The target was a glycosyltransferase subfamily 4-like N-terminal domain-containing protein from Enterobacteriaceae, possibly one domain of it, and the binder was an antibody Fv.

Target sequence: MKIKICYFVNSAWYFELHWLDRALSVLEAGYDVYIFANYSDKSILDRFTSLGFKCVDSKIKEQNINPVVFFCDIIRSFRTLNKINPDIVHSVTIKPGVISCLWPESEIKKWSIVLLG

Starting design: VH: DVQLQESGPSLVKPSQTLSLTCSVTGDSMDSGLWSWIRKFPGNRLEYMGYVRDDGSAVYNPSLKSRISITRDTSKNQYYLDLNSVTTEDTATYYCANTVRSYWGQGTLVTVSA VL: DIVLTQSPATLSVTPGNSVSLSCRASQSIRPYLHWYQQKSHESPRLLIKYADRRHSGIPSRFRGRGRGTRFRLSINSVETEDFGMYFCQQLFSSISTFGGGTKLEIK

Co-folded model of the target and the binder:
């Protein structure tokens, strides 16, 4: 059974620009690699799928400042992460880092969270 | 191990619809992009389109008015329909999943009166 | 459409010598390029993924390099089993495109 690594990032285009080479190396090492991000451009979704990544749309809007929507996004993200059940979560941007700080007793205790920076 | 096998007619008359089936064995069609690719005489390859796991498809714009790619998950198959063929559609047709680098053996389809 | 231009069209080589095949894209495709080998009456065989990563089971004499618009496939010490057609494929756009191919033949 392959080790599951989930990259949690704000936007898929940012991940493609800055993190693609690292993720490809992880994929070639035999890991199941999930890219949990906002996929505003579906062509990126198809491109990542064709490379062998497992793409999960966070549906988090990039310019949302509404506190109620932000909390709903946090709750939905935790539910999604629990469904993926990754062995390792790499949080790549500020929002994933904040989520890690706000949920110290979550199911994430059996996962490793790495704040990347 | 995953195997892909094309099936369908080897000869089609002009103006008819070319219909091919790709049968997937050894694994399920639960992930990836399921494609049709053709190779013309003279070794030119053309990517025709693909169908996603949710049944939606993306087509080469040059074929968009004539092409349909569909799937049947219960039979573990996906299909190519190419309408209104001409002799210029003579080619070897491959089904493929490029994520896993699986290609069928290819089937030559000749369009001739 | 993203156009891939392969050169040379034909490359003659004596077994044991090394060769390099070129693929040029009409716009940046980042590392989204695969290299295939196709022998007569066979399906394409994937050699190199994402410009520079060998597919499982591919001999180390095959090496890919490049990023952006210029890509190369090197074959060190060509063996008799290496003769055939070589294609590049871009996977940057949803509908991918292929190069015209390079025929590698015995000198």
């Amino acid at each position: 059974m392959k080790i599951k690594i989930c990259y949690f990032v704000n936007s898929a285009w940012y991940f493609e620009l800055h993190w693609l080479d690292r993720a490809l190396s992880v994929l070639e090492a035999g890991y199941d690699v999930y890219i949990f991000a906002n996929y505003s451009d579906k062509s990126i979704l198809d491109r990542f799928t064709s490379l062998g990544f497992k793409c999960v749309d966070s549906k988090i809007k990039e310019q949302n400042i509404n506190p109620v929507v932000f909390f709903c996004d946090i709750i939905r993200s935790f539910r999604t992460l629990n469904k993926i059940n990754p062995d390792i979560v790499h949080s790549v941007t500020i929002k994933p880092g904040v989520i890690s700080c706000l949920w110290p007793e979550s199911e994430i205790k059996k996962w490793s969270i790495v704040l990347l920076g | 191990d995953v195997q892909l096998q094309e099936s369908g007619p080897s000869l089609v008359k002009p103006s008819q619809t070319l219909s091919l089936t790709c049968s997937v064995t050894g694994d399920s069609m639960d992930s990836g992009l399921w494609s049709w690719i053709r190779k013309f005489p003279g070794n030119r390859l053309e990517y025709m389109g693909y169908v996603r796991d949710d049944g939606s498809a993306v087509y080469n714009p040059s074929l968009k008015s004539r092409i349909s790619i569909t799937r049947d998950t219960s039979k573990n198959q996906y299909y190519l329909d190419l309408n209104s063929v001409t002799t210029e559609d003579t080619a070897t047709y491959y089904c493929a999943n490029t994520v896993r680098s699986y290609w069928g053996q290819g089937t030559l389809v000749t369009v001739s009166a | 459409d993203i156009v891939l231009t392969q050169s040379p069209a034909t490359l003659s080589v004596t077994p044991g010598n090394s060769v390099s095949l070129s693929c040029r894209a009409s716009q940046s495709i980042r590392p989204y390029l695969h290299w295939y080998q196709q022998k007569s009456h066979e399906s394409p065989r994937l050699l190199i993924k994402y410009a520079d990563r060998r597919h499982s089971g591919i001999p180390s004499r095959f090496r890919g390099r490049g990023r952006g618009t210029r890509f190369r496939l090197s074959i060190n010490s060509v063996e008799t089993e290496d003769f055939g057609m070589y294609f590049c494929q871009q996977l940057f756009s949803s509908i991918s495109t292929f190069g015209g191919g390079t025929k590698l033949e015995i000198k």

The site lay mainly on two helical stretches of the target, Glu16 to Glu28 and Asp46 to Leu51, where exposed leucines sat among charged residues. Numbering is sequential along each chain; binder residues are marked VH or VL, and unmarked residues are the target's. All structures and binding effects described here were predicted by computation, and none was measured.

## Trial 1

VH T98I with VL L91H left the modelled interaction about as strong as in the starting design. In CDR-L3, VL His91 hydrogen-bonded to Ser50 and lay against Leu51, improving on the leucine's faint contacts, while VH Ile98 found no steady partner. The binder also shifted, and VH Tyr50 lost its hydrogen bond to Asp46, so gains and losses may have cancelled.

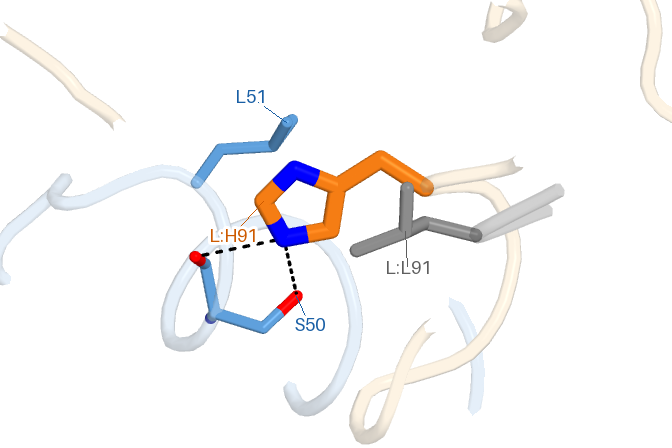
VL L91H beside Ser50 and Leu51, with the old side chain gray, the new one orange and target residues blue. Throughout, dashed lines are the polar contacts of just the one model drawn; some don't hold up in repeat predictions, and the text doesn't count them.

## Trial 2

VH T98L with VL F92R was computed to be neutral. VH Leu98, like the threonine, only grazed Ser50. VL Arg92 still lay against Arg47, but lost the phenylalanine's backbone hydrogen bond and brought two positive charges together. A new salt bridge from VH Asp54 to Lys42 may have compensated.

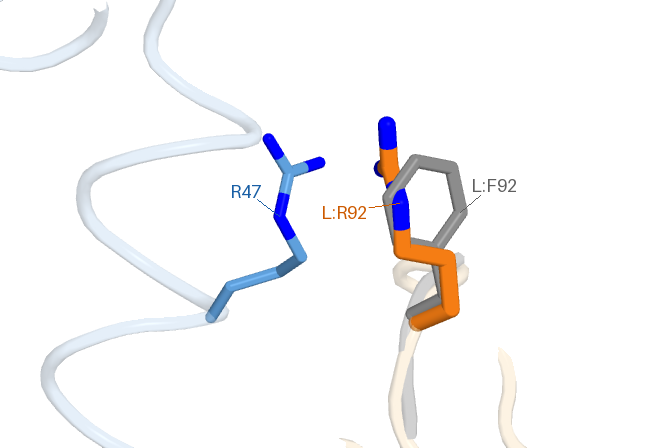
VL F92R beside Arg47.

## Trial 3

VL F92L alone made no appreciable difference to the modelled interaction. Leucine kept both the packing and the backbone hydrogen bond with Arg47, suggesting that neither needed an aromatic ring.

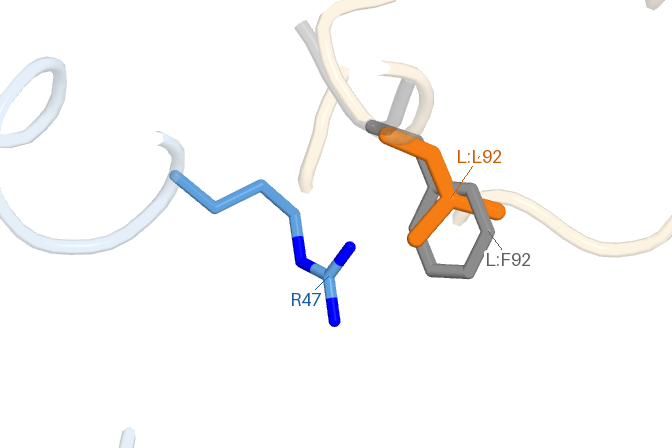
VL F92L beside Arg47.

## Trial 4

With VH Y50H, predicted binding held level. The smaller CDR-H2 ring still hydrogen-bonded to Asp46 but no longer rested against it. VL Ser94 took up contact with that aspartate, perhaps making good the loss.

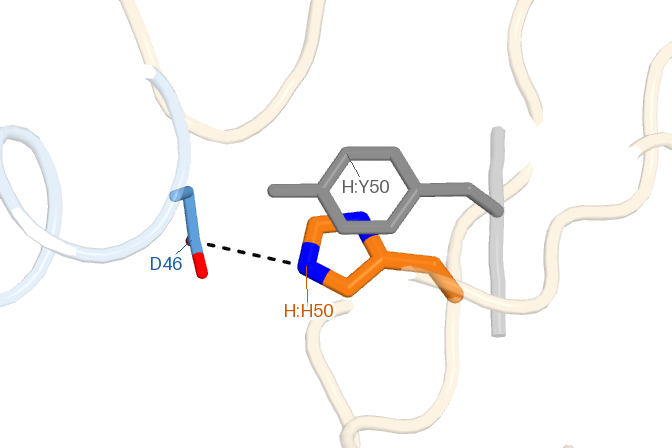
VH Y50H beside Asp46.

## Trial 5

VH V99I with VL F92Y left the modelled interaction essentially unchanged. The CDR-H3 valine had only brushed Thr49, Ser50 and Gly52, whereas isoleucine reached Leu51, a hydrophobic pairing that brought no evident benefit. VL Tyr92 held Arg47 as phenylalanine had.

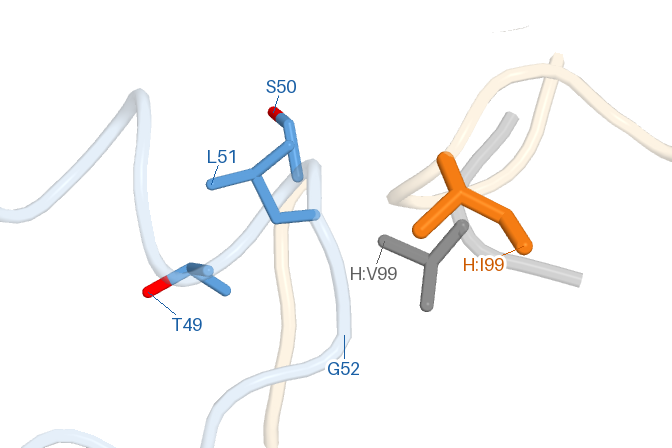
VH V99I among Thr49, Ser50, Leu51 and Gly52.

## Trial 6

The modelled interaction became weaker with VL F92I/S94Y. VL Ile92 stayed against Arg47 without the backbone hydrogen bond, and VL Tyr94, despite its bulk, was as loosely engaged as the serine. The binder moved, exchanging VH contacts at Asp46 and Thr49 for new ones at Lys2. Neither edit could be blamed separately.

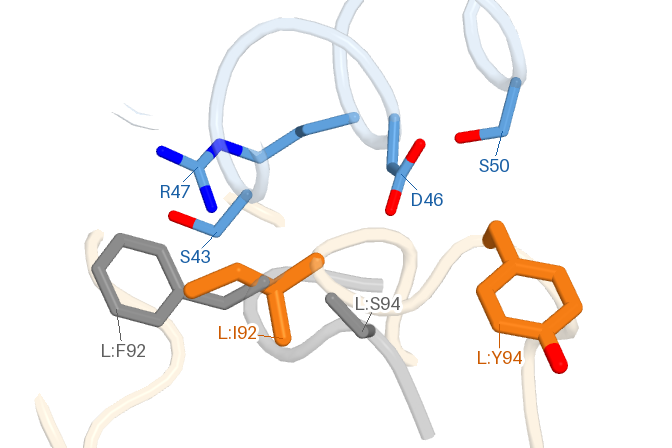
VL F92I/S94Y near Ser43, Asp46, Arg47 and Ser50.

## Trial 7

VL F92Y by itself was computed to be neutral. Packing and backbone hydrogen bonding with Arg47 persisted, and the added hydroxyl found no target partner.

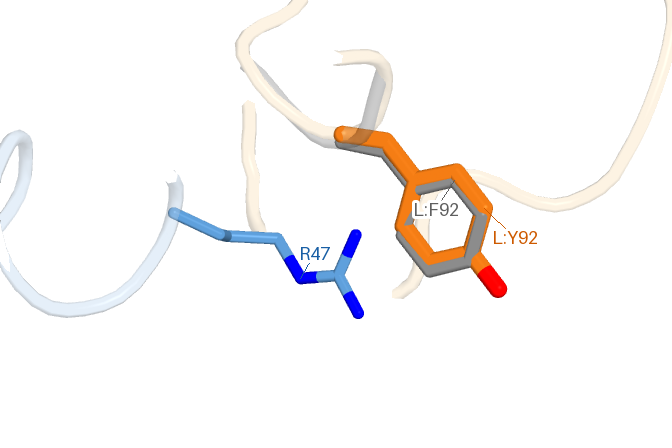
VL F92Y beside Arg47.

## Trial 8

After VL L91I, predicted binding stayed about the same. Like leucine, isoleucine only skimmed Arg47 and Ser50, and it added just a faint touch on Leu51. Moving the side chain's branch apparently mattered little.

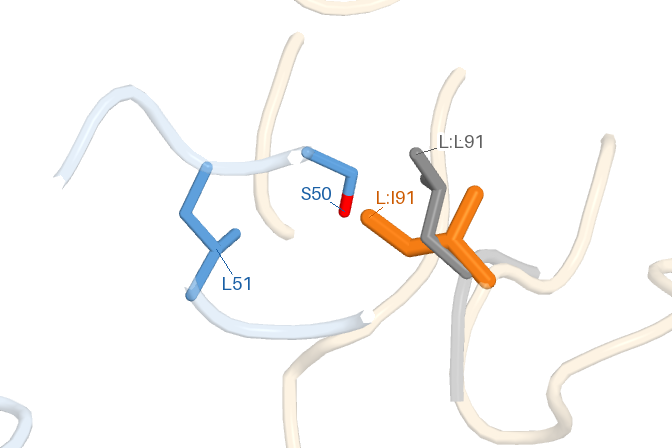
VL L91I beside Ser50 and Leu51.

## Trial 9

VL S94F did not appreciably alter the modelled interaction. The ring settled against Lys42, Ser43 and Asp46, where serine had made little contact. Covering such polar residues with a hydrophobic group may repay little, since it displaces their water without replacing the hydrogen bonds.

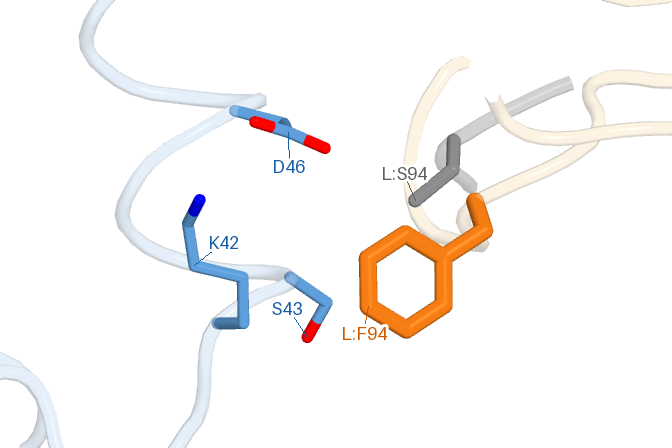
VL S94F against Lys42, Ser43 and Asp46.

## Trial 10

VL Y32V/Y50I was computed to be unfavorable. In CDR-L1, VL Tyr32 had hydrogen-bonded to Glu16 and lain against Leu20, Arg47 and Leu51; in CDR-L2, VL Tyr50 had covered Leu24 and Leu51. The variant could not be placed reliably on the target, so its contacts were unknown. The shorter side chains probably could not cover the leucines as the two rings had.

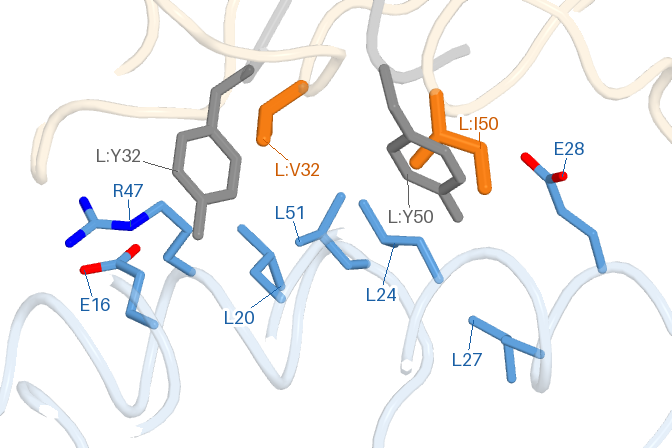
VL Y32V/Y50I with Glu16, Leu20, Leu24, Leu27, Glu28, Arg47 and Leu51.

## Trial 11

VH V99L with VL R53Y weakened the modelled interaction. VL Arg53 had lain along Leu24 and hydrogen-bonded to its backbone, but tyrosine merely grazed Asp21. VH Leu99 reached Leu27 as the binder shifted and VH contacts with Asp46 and Thr49 disappeared. Removing a positive charge near acidic residues was a plausible cost, though it was not tested alone.

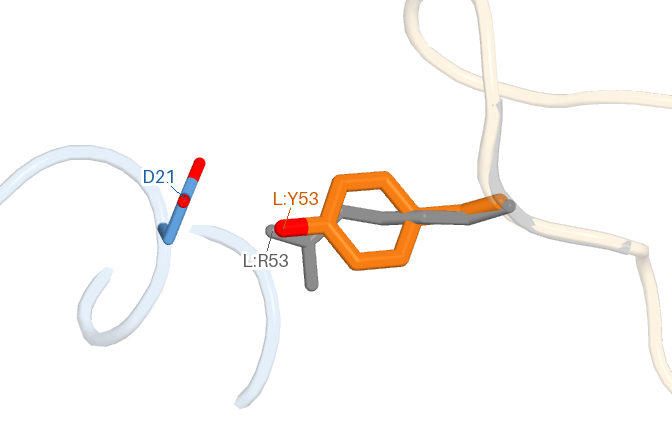
VL R53Y near Asp21, with the old binder laid onto the new pose.

## Trial 12

Predicted binding was much the same with VL R30Y. The CDR-L1 arginine's hydrogen bond to the Glu16 backbone gave way to one from tyrosine to Asp21, and VL Arg53 gained a salt bridge to Glu28. These polar contacts seemed interchangeable.

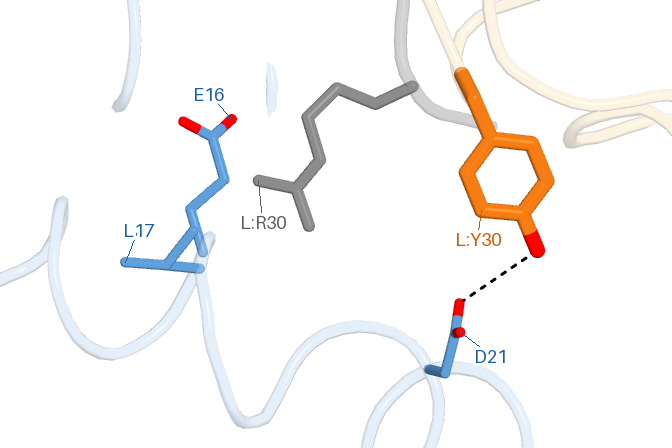
VL R30Y near Glu16, Leu17 and Asp21.

## Trial 13

VL R30S/F92W was computed to be neither favorable nor unfavorable. The short VL Ser30 lost steady contact with the target, while VL Trp92 preserved both interactions with Arg47. VL Arg53 replaced VL Arg67 as the salt-bridge partner of Asp21. The hydrogen bond from VL Arg30 again appeared dispensable.

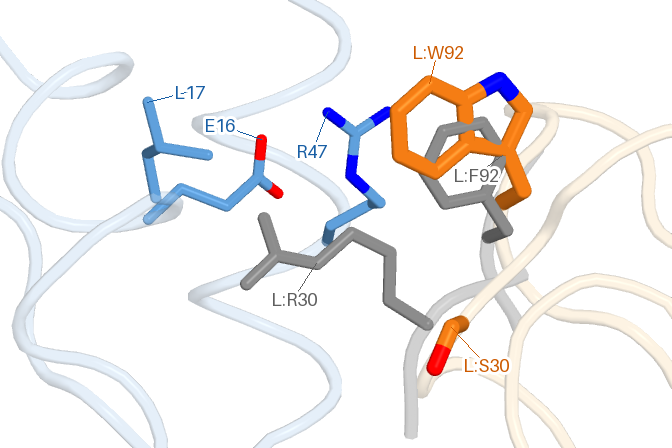
VL R30S/F92W near Glu16, Leu17 and Arg47.

## Trial 14

VH T98N with VL Y50W made the modelled interaction stronger, and both edits entered the running best. VL Trp50 covered Leu24 and Leu51 as tyrosine had, but with a broader ring system, and its indole NH could hydrogen-bond to Glu28. VH Asn98 had no steady target contact.

The binder also shifted. VH Leu33 moved from Asp46 and Thr49 to Ser50, VH Tyr50 released Asp46, and VH Asp27 and VH Ser31 engaged Lys2. Similar shifts had accompanied neutral and unfavorable predictions, so tryptophan seemed the likelier cause, although this trial could not separate the edits.

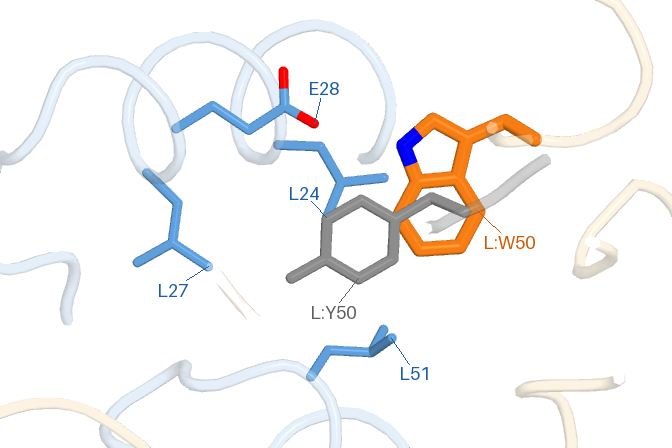
VL Y50W among Leu24, Leu27, Glu28 and Leu51.

## Trial 15

Against the new running best, VH L33Y with VL S94A was computed to be unfavorable. In CDR-H1, VH Leu33 had rested on Ser50 and Gly52, whereas tyrosine met Thr49 and Gly52. VL Ala94 lost the serine's close contact with Asp46, and VH Arg100 lost its hydrogen bond to the Glu28 backbone. Crowding by the ring or removal of the serine hydroxyl could each have contributed.

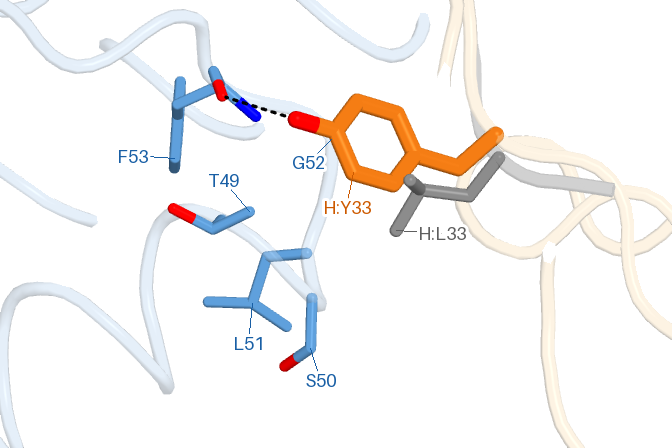
VH L33Y near Thr49, Ser50, Leu51, Gly52 and Phe53.

## Trial 16

The modelled interaction weakened with VH Y50T and VL F92W. VH Tyr50 had lain against the target's Ser50, but threonine made no steady contact. VL Trp92 stayed against Arg47 without the backbone hydrogen bond. Tryptophan had been tolerated there in trial 13, which cast suspicion on the lost VH ring, though the pose had since changed.

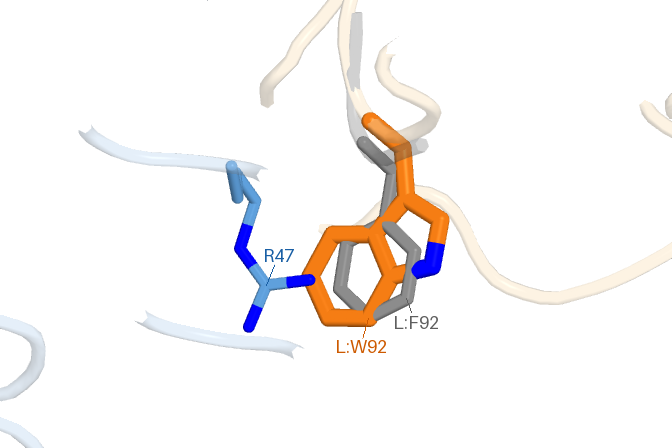
VL F92W beside Arg47.

## Trial 17

VH L33A alone made the modelled interaction far stronger and joined the running best. Leucine had pressed against Ser50 and Gly52, whereas alanine only brushed them and Thr49. Elsewhere, VL Pro31 regained contact with Leu20, and VL Arg30 gave up both a salt bridge to Glu16 and its proximity to the like-charged Arg47.

These contacts did not readily explain so large an effect. One inference, consistent with the tyrosine variant, was that bulk at the end of this helix kept the binder from seating well.

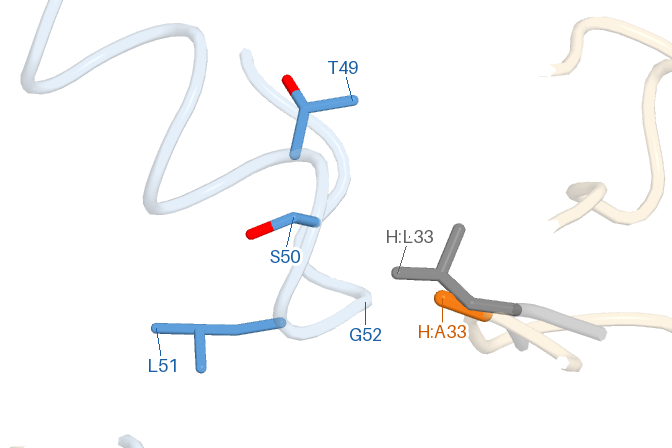
VH L33A near Thr49, Ser50, Leu51 and Gly52.

## Trial 18

VL W50Y, restoring the original residue, was computed to be unfavorable. Tyrosine kept contact with Leu24 but lost the tryptophan's contact with Leu51 and its hydrogen bond to Glu28. VL Pro31 also left Leu20, and VL Tyr32 left Leu51. This single edit isolated the tryptophan's predicted benefit, which probably came from spanning both leucines while bonding to the glutamate.

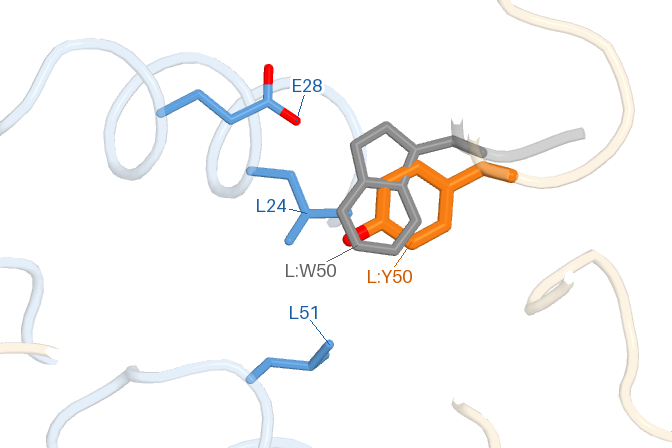
VL W50Y near Leu24, Glu28 and Leu51.

## The final design

The best design overall came from trial 17 and carried VH L33A/T98N and VL Y50W. Its interface was modelled with confidence, and its predicted binding was far stronger than at the start.

Final design: VH: DVQLQESGPSLVKPSQTLSLTCSVTGDSMDSGAWSWIRKFPGNRLEYMGYVRDDGSAVYNPSLKSRISITRDTSKNQYYLDLNSVTTEDTATYYCANNVRSYWGQGTLVTVSA VL: DIVLTQSPATLSVTPGNSVSLSCRASQSIRPYLHWYQQKSHESPRLLIKWADRRHSGIPSRFRGRGRGTRFRLSINSVETEDFGMYFCQQLFSSISTFGGGTKLEIK

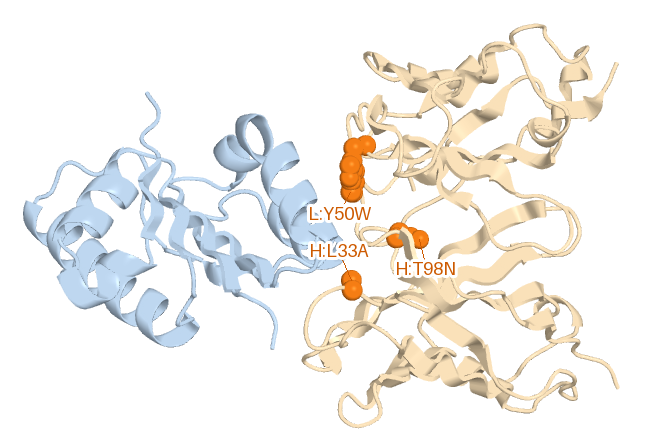
The final complex, with the target pale blue, the binder pale orange and side chains that differ from the start as orange spheres.

The predictions favored aromatic cover for the target's exposed leucines: VL Trp50 over Leu24 and Leu51, and VL Tyr32 over Leu20 and Leu51, each also hydrogen-bonding to a glutamate. VH Val99 added contact with Leu27 and Leu51. Opposite Thr49 to Gly52, they favored a small side chain at VH 33, probably with a ring retained at VH 50.

Complementary charges surrounded this core, although their individual worth was not isolated. VL Lys49 and VL Arg53 met Glu28, and the latter also Asp21, while VH Asp27 and VH Asp30 met Lys2 and VH Asp53 met Lys54. VL 92 accepted several large side chains against Arg47, VL 30 was tolerant, and VH Asn98 had no demonstrated role.

The predictions argued against bulk at VH 33, against exchanging both VL rings at 32 and 50 for short aliphatic residues and, less certainly, against removing VL Arg53. They gave no reward for extra hydrophobic contact with the polar edge at Lys42, Ser43 and Asp46.